# Recognition of an acyl-CoA-binding protein by a nanobody

A protein surface that mixes charged side chains with exposed hydrocarbon makes two demands at once. A partner must cover the nonpolar patches, and it must compensate the polar groups for the water they lose. The acyl-CoA-binding protein of *Cymbomonas tetramitiformis* presents such a site, built from helices and their adjoining loops, and the binder here is a nanobody. Every structure and every verdict on binding below comes from computation, not from experiment.

Target sequence: MTSIQEEFDKACQDAKKLPSSLPNEDRLYFYSHFKQATEGDISAPRPGMLDFTGKAKWDAWNQLKGMDKNDAMTKYLEKFRPMKDSCTE

Starting nanobody: EVQLVESGGGLVQAGGSLRLSCAASGSISDDDLMGWYRQAPGKQRVVVASITSSGLEAYSNSVKGRFTISRDNAKNTVYLQMNSLKPEDTAVYYCWLSELFEDDYWGQGTQVTVSS

The two are predicted to dock like this:
């Protein structure tokens, strides 16, 4: 395993402790890059009208289509590192 | 982690009523969407109703006027009151919780069967 994989796994755990005031754009950034890094390109259909959060998540992940898994991991870490001190508990 | 525990399904005659409940426990965000999907035999899972943490309700056209979603934030519980049930409402009903940071959480599903 690479050191970047270990840092990524730790960051994903720590990001769950970011404050509830985290903006929706940042939530979606973490979500989409996590999914791209772990699963690659989205293959599921876009959710329907009443699933507003699911549509937003689908759109954010779909915009990363084609991004290499390691690049997605790196971009996740680049976003998280400056926020590390904001984690609760 | 969030855990969702559903109850209230069963067998009912057409025209009858059922009330579904879903209690959520664990680390729940302030800005989430909760609600109900259903999956009829041989069909895709589809959204039936949703409610925001602030209480904004939305319904599919097929259930508008018959189903009512409500939410008790103190108990982290969502309810679906199903009135004027029809055989086409027969499905497995799934509680779900969605937020922007991670994948959705799903209940185990509860069977609702409406006999003619």
């Amino acid at each position: 395993m690479t050191s970047i994989q270990e840092e990524f796994d730790k960051a994903c755990q720590d990001a769950k402790k970011l404050p509830s005031s985290l903006p929706n754009e940042d939530r979606l950034y973490f979500y989409s890059h996590f999914k791209q890094a772990t699963e690659g390109d989205i293959s599921a259909p876009r959710p329907g009208m009443l699933d507003f959060t699911g549509k937003a998540k689908w759109d954010a992940w779909n915009q990363l289509k084609g991004m290499d898994k390691n690049d997605a991991m790196t971009k996740y870490l680049e976003k998280f590192r400056p926020m590390k001190d904001s984690c609760t508990e | 982690e969030v855990q969702l525990v559903e109850s209230g399904g069963g067998l009912v005659q057409a025209g009858g009523s059922l009330r579904l409940s879903c209690a959520a426990s664990g680390s729940i965000s302030d800005d989430d969407l909760m609600g109900w999907y259903r999956q009829a035999p041989g069909k895709q899972r589809v959204v039936v109703a949703s409610i925001t943490s602030s209480g904004l309700e939305a319904y599919s056209n097929s259930v508008k006027g018959r189903f009512t979603i409500s939410r008790d934030n103190a108990k982290n519980t969502v309810y679906l009151q199903m009135n004027s049930l029809k055989p086409e409402d027969t499905a497995v009903y799934y509680c779900w919780l969605s937020e922007l940071f991670e994948d959705d959480y799903w209940g185990q599903g509860t069977q609702v069967t409406v006999s003619s």

Residues are numbered sequentially along each chain, not by an antibody scheme.

## Step 1: L100Y/F101M

The double replacement L100Y/F101M in CDR3 is predicted to improve binding over the starting design. Tyr100 keeps the leucine's contacts with target Asn24, Arg27, Leu28 and Thr53, and its longer side chain also reaches Ala56. Met101 lies against target Ala15, Arg27 and Phe30, as the phenylalanine does, but gives up Lys16. A broad ring beside a flexible chain may fit these helices better, although neither is tested alone. The pair becomes the running best.

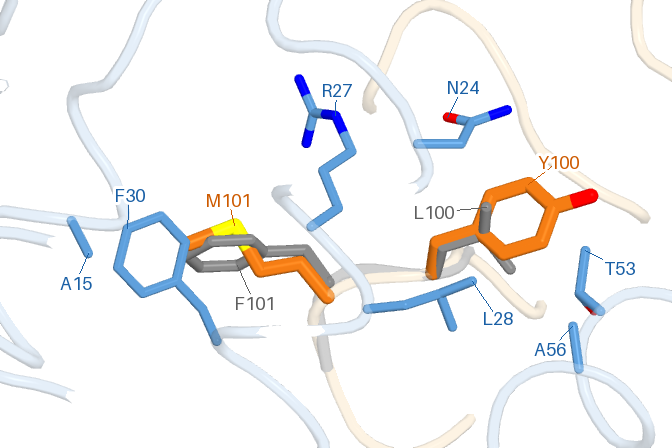
L100Y/F101M, with old side chains in gray, new ones in orange, and target residues including Arg27, Phe30 and Ala56 in blue. These views use one predicted model apiece and draw its polar contacts as dashes; the text counts only contacts that most of the models share.

## Step 2: S50R/Y100R

S50R/Y100R is computed to be strongly unfavorable. In the running best, Ser50 of CDR2 hydrogen-bonds to the backbone of target Leu50, and Tyr100 packs broadly against the helices. The variant cannot be placed reliably, so its contacts are unknown. Two long cations plausibly suit a site bearing Arg27 and Lys57 poorly, and both are discarded.

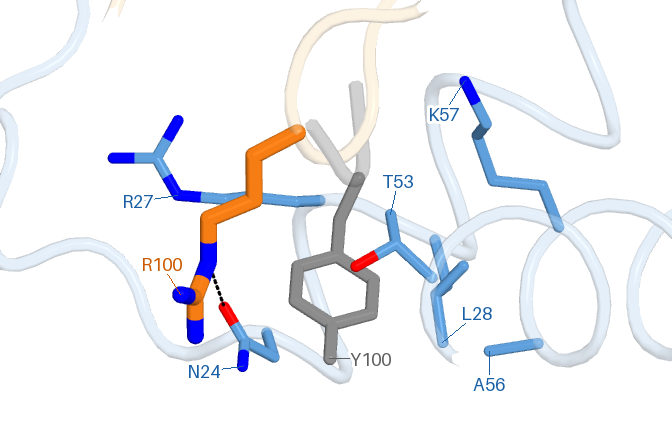
Y100R among target Asn24, Arg27, Leu28, Thr53, Ala56 and Lys57.

## Step 3: D30S

In CDR1, D30S is predicted to be neutral. Asp30 rests on target Ser20 and hydrogen-bonds to it, whereas serine only grazes it. The bond may be worth little because water can satisfy the same groups. Asp30 stays.

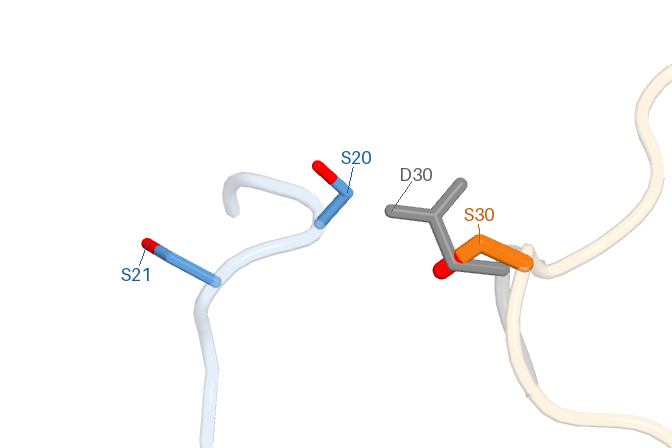
D30S beside target Ser20 and Ser21.

## Step 4: D103T

The CDR3 replacement D103T is predicted to impair binding. Asp103 forms a hydrogen bond with target Tyr31 and a salt bridge with target Lys35, while the uncharged threonine makes only glancing contact. These two interactions appear to outweigh any repulsion from nearby target Glu39, and the aspartate is retained.

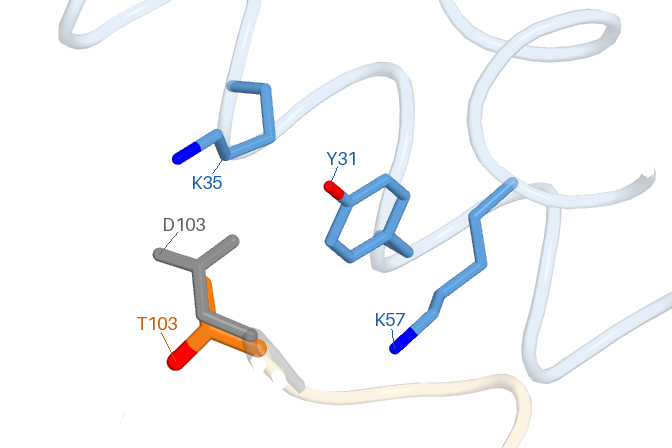
D103T with target Tyr31, Lys35 and Lys57.

## Step 5: L33I/Y100N

Together, L33I/Y100N are predicted to destabilize the complex severely. Leu33 of CDR1 ordinarily lies against target Asp51 and Phe52, but no dependable arrangement emerges for the variant, which is dropped. Asparagine lacks the tyrosine's broad packing surface, and isoleucine branches closer to the backbone than leucine. Either change could be responsible.

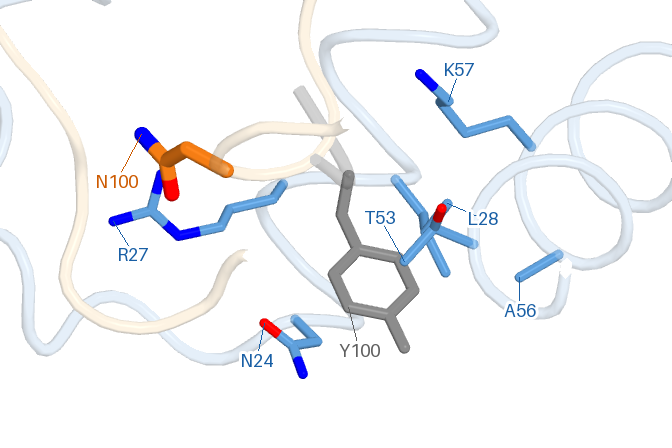
Y100N, laid onto the earlier design's pose, near target Asn24, Arg27, Leu28 and Thr53.

## Step 6: T52M/E99D

T52M/E99D is computed to be favorable. In CDR2, Thr52 has no persistent contact, whereas Met52 reaches target Phe52, offering a pliable, polarizable side chain to the aromatic ring. In CDR3, Asp99 preserves the glutamate's backbone hydrogen bond to target Lys57. Binder Leu56 now also meets target Phe52, and binder Ser98 gains a hydrogen bond to target Lys57. Fuller coverage of the ring is a plausible explanation, but the two replacements cannot be separated. Both enter the running best.

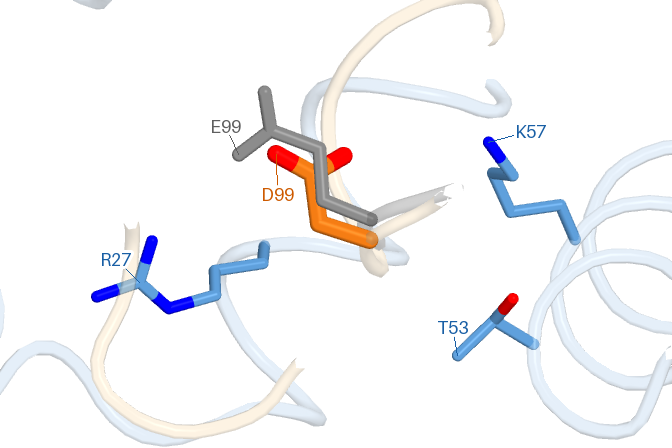
E99D with target Arg27, Thr53 and Lys57.

## Step 7: D104Y

Near the end of CDR3, D104Y is predicted to be deleterious. Asp104 forms a salt bridge with target Lys57, though it sits close to the like charge of target Asp51. Tyrosine gives up the bridge to pack against Asp51 and hydrogen-bond to it, while binder Asp30 and Met52 also gain contacts. The ion pair seems to be worth more than these additions, so Asp104 remains.

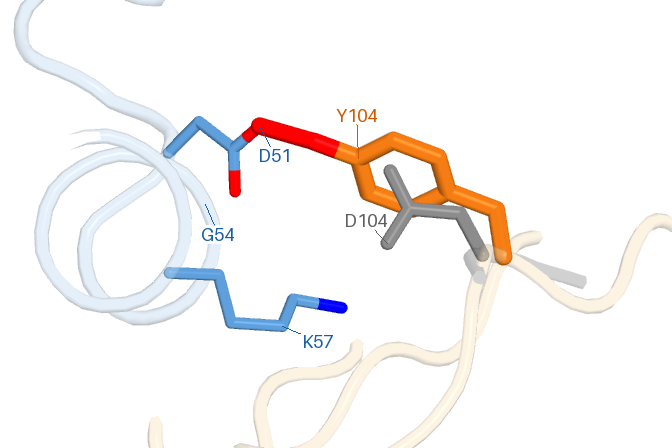
D104Y beside target Asp51, Gly54 and Lys57.

## Step 8: A58M

A58M in CDR2 is computed to be unfavorable. The small Ala58 touches both Leu50 and Phe52 of the target, but methionine keeps only Phe52. There may be too little room for a longer chain against this loop, and alanine is kept.

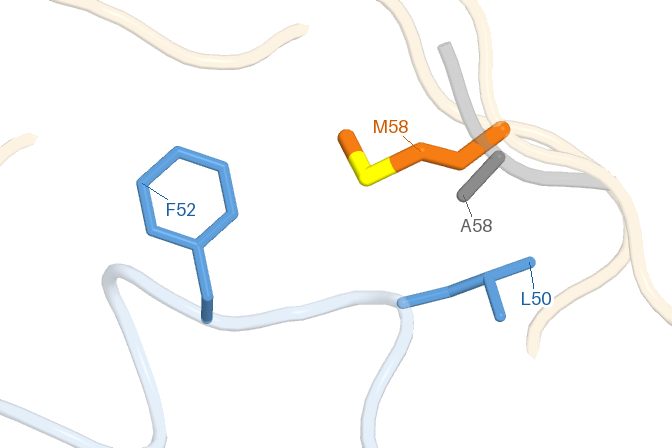
A58M next to target Leu50 and Phe52.

## Step 9: L33Y/D99A

The combination L33Y/D99A is predicted to impair binding greatly. In the running best, Leu33 contacts target Asp51, Phe52 and Thr53, and Asp99 bonds to target Lys57. The variant yields no trustworthy geometry and is set aside. Since alanine could in principle make the same backbone bond as Asp99, crowding by Tyr33 is a reasonable but unproven cause.

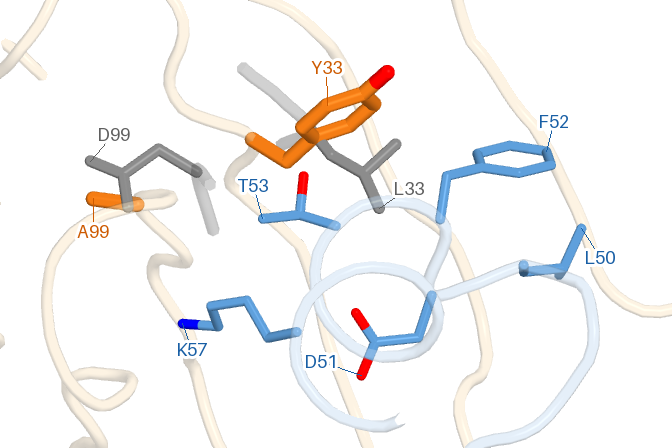
L33Y/D99A with target Asp51, Phe52, Thr53 and Lys57.

## Step 10: E102S

E102S, in CDR3, is predicted to stabilize the complex. Both residues hydrogen-bond to target Lys57 through the backbone, and the only added contact lies elsewhere, between binder Met52 and target Thr53. The local contacts therefore do not explain the gain, though they suggest that the glutamate side chain is dispensable. Ser102 joins the running best.

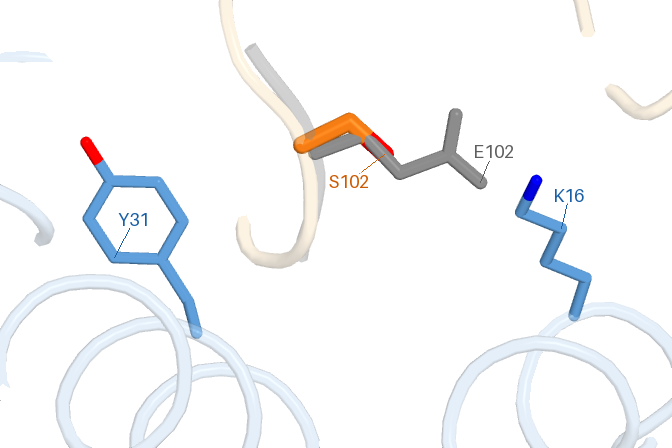
E102S with target Lys16 and Tyr31.

## Step 11: L33V

The computed effect of L33V is unfavorable. Leucine spans target Asp51, Phe52 and Thr53, but the shorter valine reaches only Thr53. Binder Leu56 and Ala58 also lose target Phe52, and binder Met52 loses target Thr53. A new hydrogen bond from binder Ser98 to target Asp51 evidently does not compensate. Leu33 appears to support the surrounding packing, and it stays.

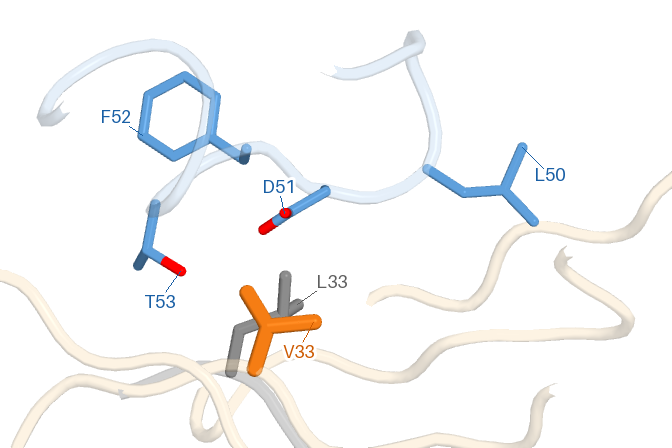
L33V against target Leu50, Asp51, Phe52 and Thr53.

## Step 12: S29L/M101W

S29L/M101W is predicted to be strongly deleterious. Position 29 of CDR1 only skims the target with either side chain. Trp101 keeps the methionine's partners and adds target Leu22, but binder Asp30 loses target Ser20, and binder Leu33 loses target Thr53. The bulky indole may shift the nanobody's seating, although a contribution from Leu29 cannot be excluded. Neither is carried forward.

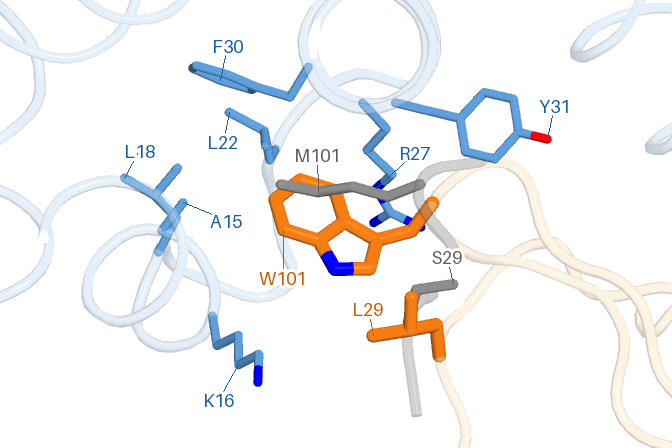
S29L/M101W with target residues including Ala15, Leu22, Arg27 and Phe30.

## Step 13: L56I

The CDR2 replacement L56I leaves predicted binding essentially unchanged. Isoleucine loses the leucine's contact with target Phe52, which suggests that this contact is a minor one, perhaps because other binder residues cover the ring. The running best keeps Leu56.

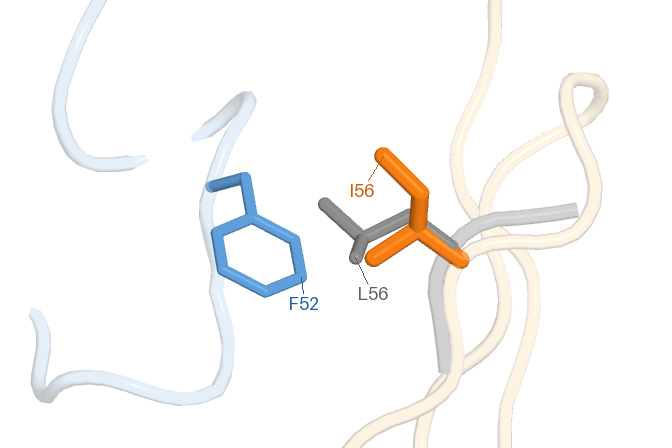
L56I near target Phe52.

## Step 14: Y59F

Y59F, also in CDR2, is predicted to be neutral. Either ring merely brushes target Leu50, so the hydroxyl has no apparent role at the interface. Tyr59 is left in place.

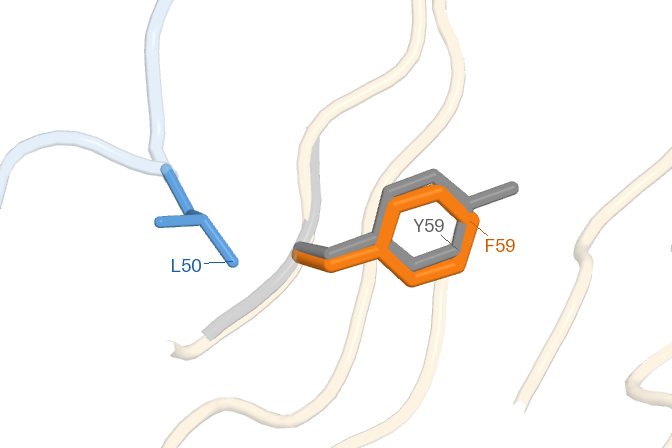
Y59F near target Leu50.

## Step 15: M34V

In CDR1, M34V is predicted to destabilize the complex. Neither residue makes lasting contact with the target. Yet binder Asp30 loses its hold on target Ser20, and binder Asp31 its hydrogen bond to target Asn24, even as framework Tyr37 gains one to target Asp51. Met34 probably shapes CDR1 from within the fold, and it is retained.

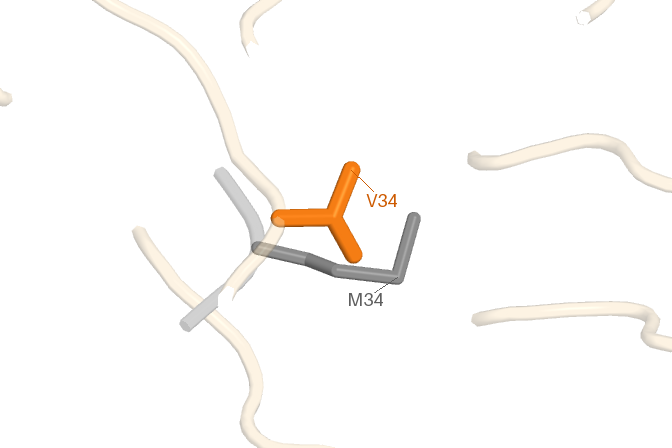
M34V, with no target residue close enough to be drawn.

## Step 16: L33W

L33W is computed to be highly unfavorable. Of the leucine's partners, tryptophan keeps only target Phe52, and binder Met52 loses that ring. Hydrogen bonds from binder Ser50 and Asp30 also disappear, while binder Tyr37 and Asp103 gain contacts. Taken with the valine result, this suggests a space matched to leucine's size and shape. The replacement is discarded.

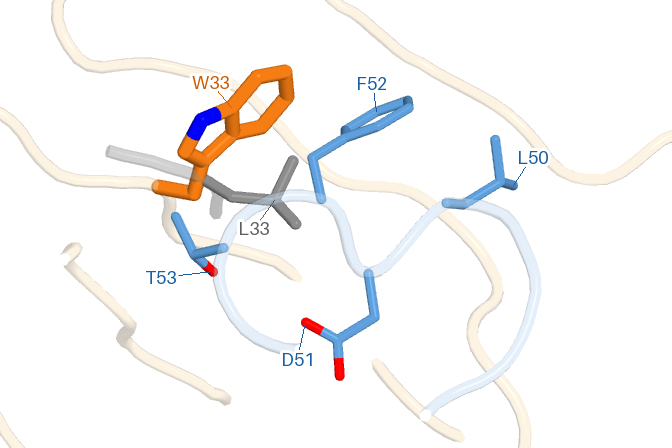
L33W against target Leu50, Asp51, Phe52 and Thr53.

## What the target asks of a binder

The best design overall carries T52M/E99D/L100Y/F101M/E102S and is predicted to bind far better than the starting nanobody.

Final sequence: EVQLVESGGGLVQAGGSLRLSCAASGSISDDDLMGWYRQAPGKQRVVVASIMSSGLEAYSNSVKGRFTISRDNAKNTVYLQMNSLKPEDTAVYYCWLSDYMSDDYWGQGTQVTVSS

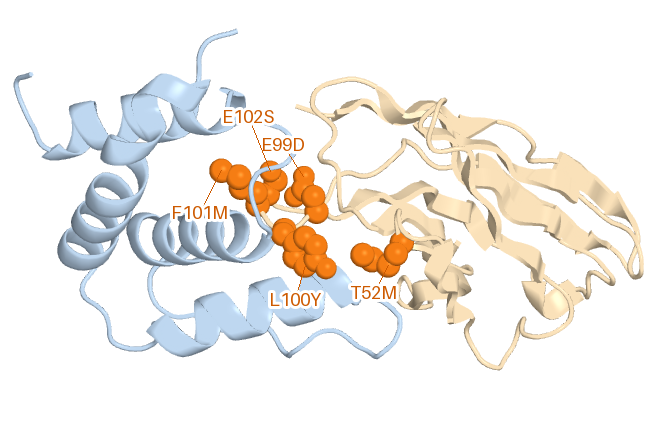
The final complex, with the target in pale blue, the binder in pale orange, and side chains that differ from the start as orange spheres.

The predictions favor closely fitted packing in two regions. Around target Leu50, Phe52 and Thr53, they prefer leucine at binder position 33 and a small residue at 58, with Met52 on the aromatic ring and Ser50 bonded to the target backbone. Against the helices bearing target Ala15, Arg27, Leu28 and Phe30, they favor an aromatic Tyr100 beside a flexible Met101. The evidence for binder positions 50, 52, 99, 100 and 101 comes only from paired replacements.

Negative charge is favored where it has a direct partner: binder Asp103 with target Lys35 and Tyr31, and binder Asp104 with target Lys57. At binder position 102, which bonds through its backbone, a small neutral serine is preferred to glutamate.

The predictions argue against shrinking or enlarging the binder's Leu33, lengthening Ala58, giving up either salt bridge, or disturbing the supporting Met34. Less certainly, they disfavor arginine at 50, arginine or asparagine at 100, and tryptophan at 101. On this surface, a new contact is not expected to help if making it dislodges the central ones.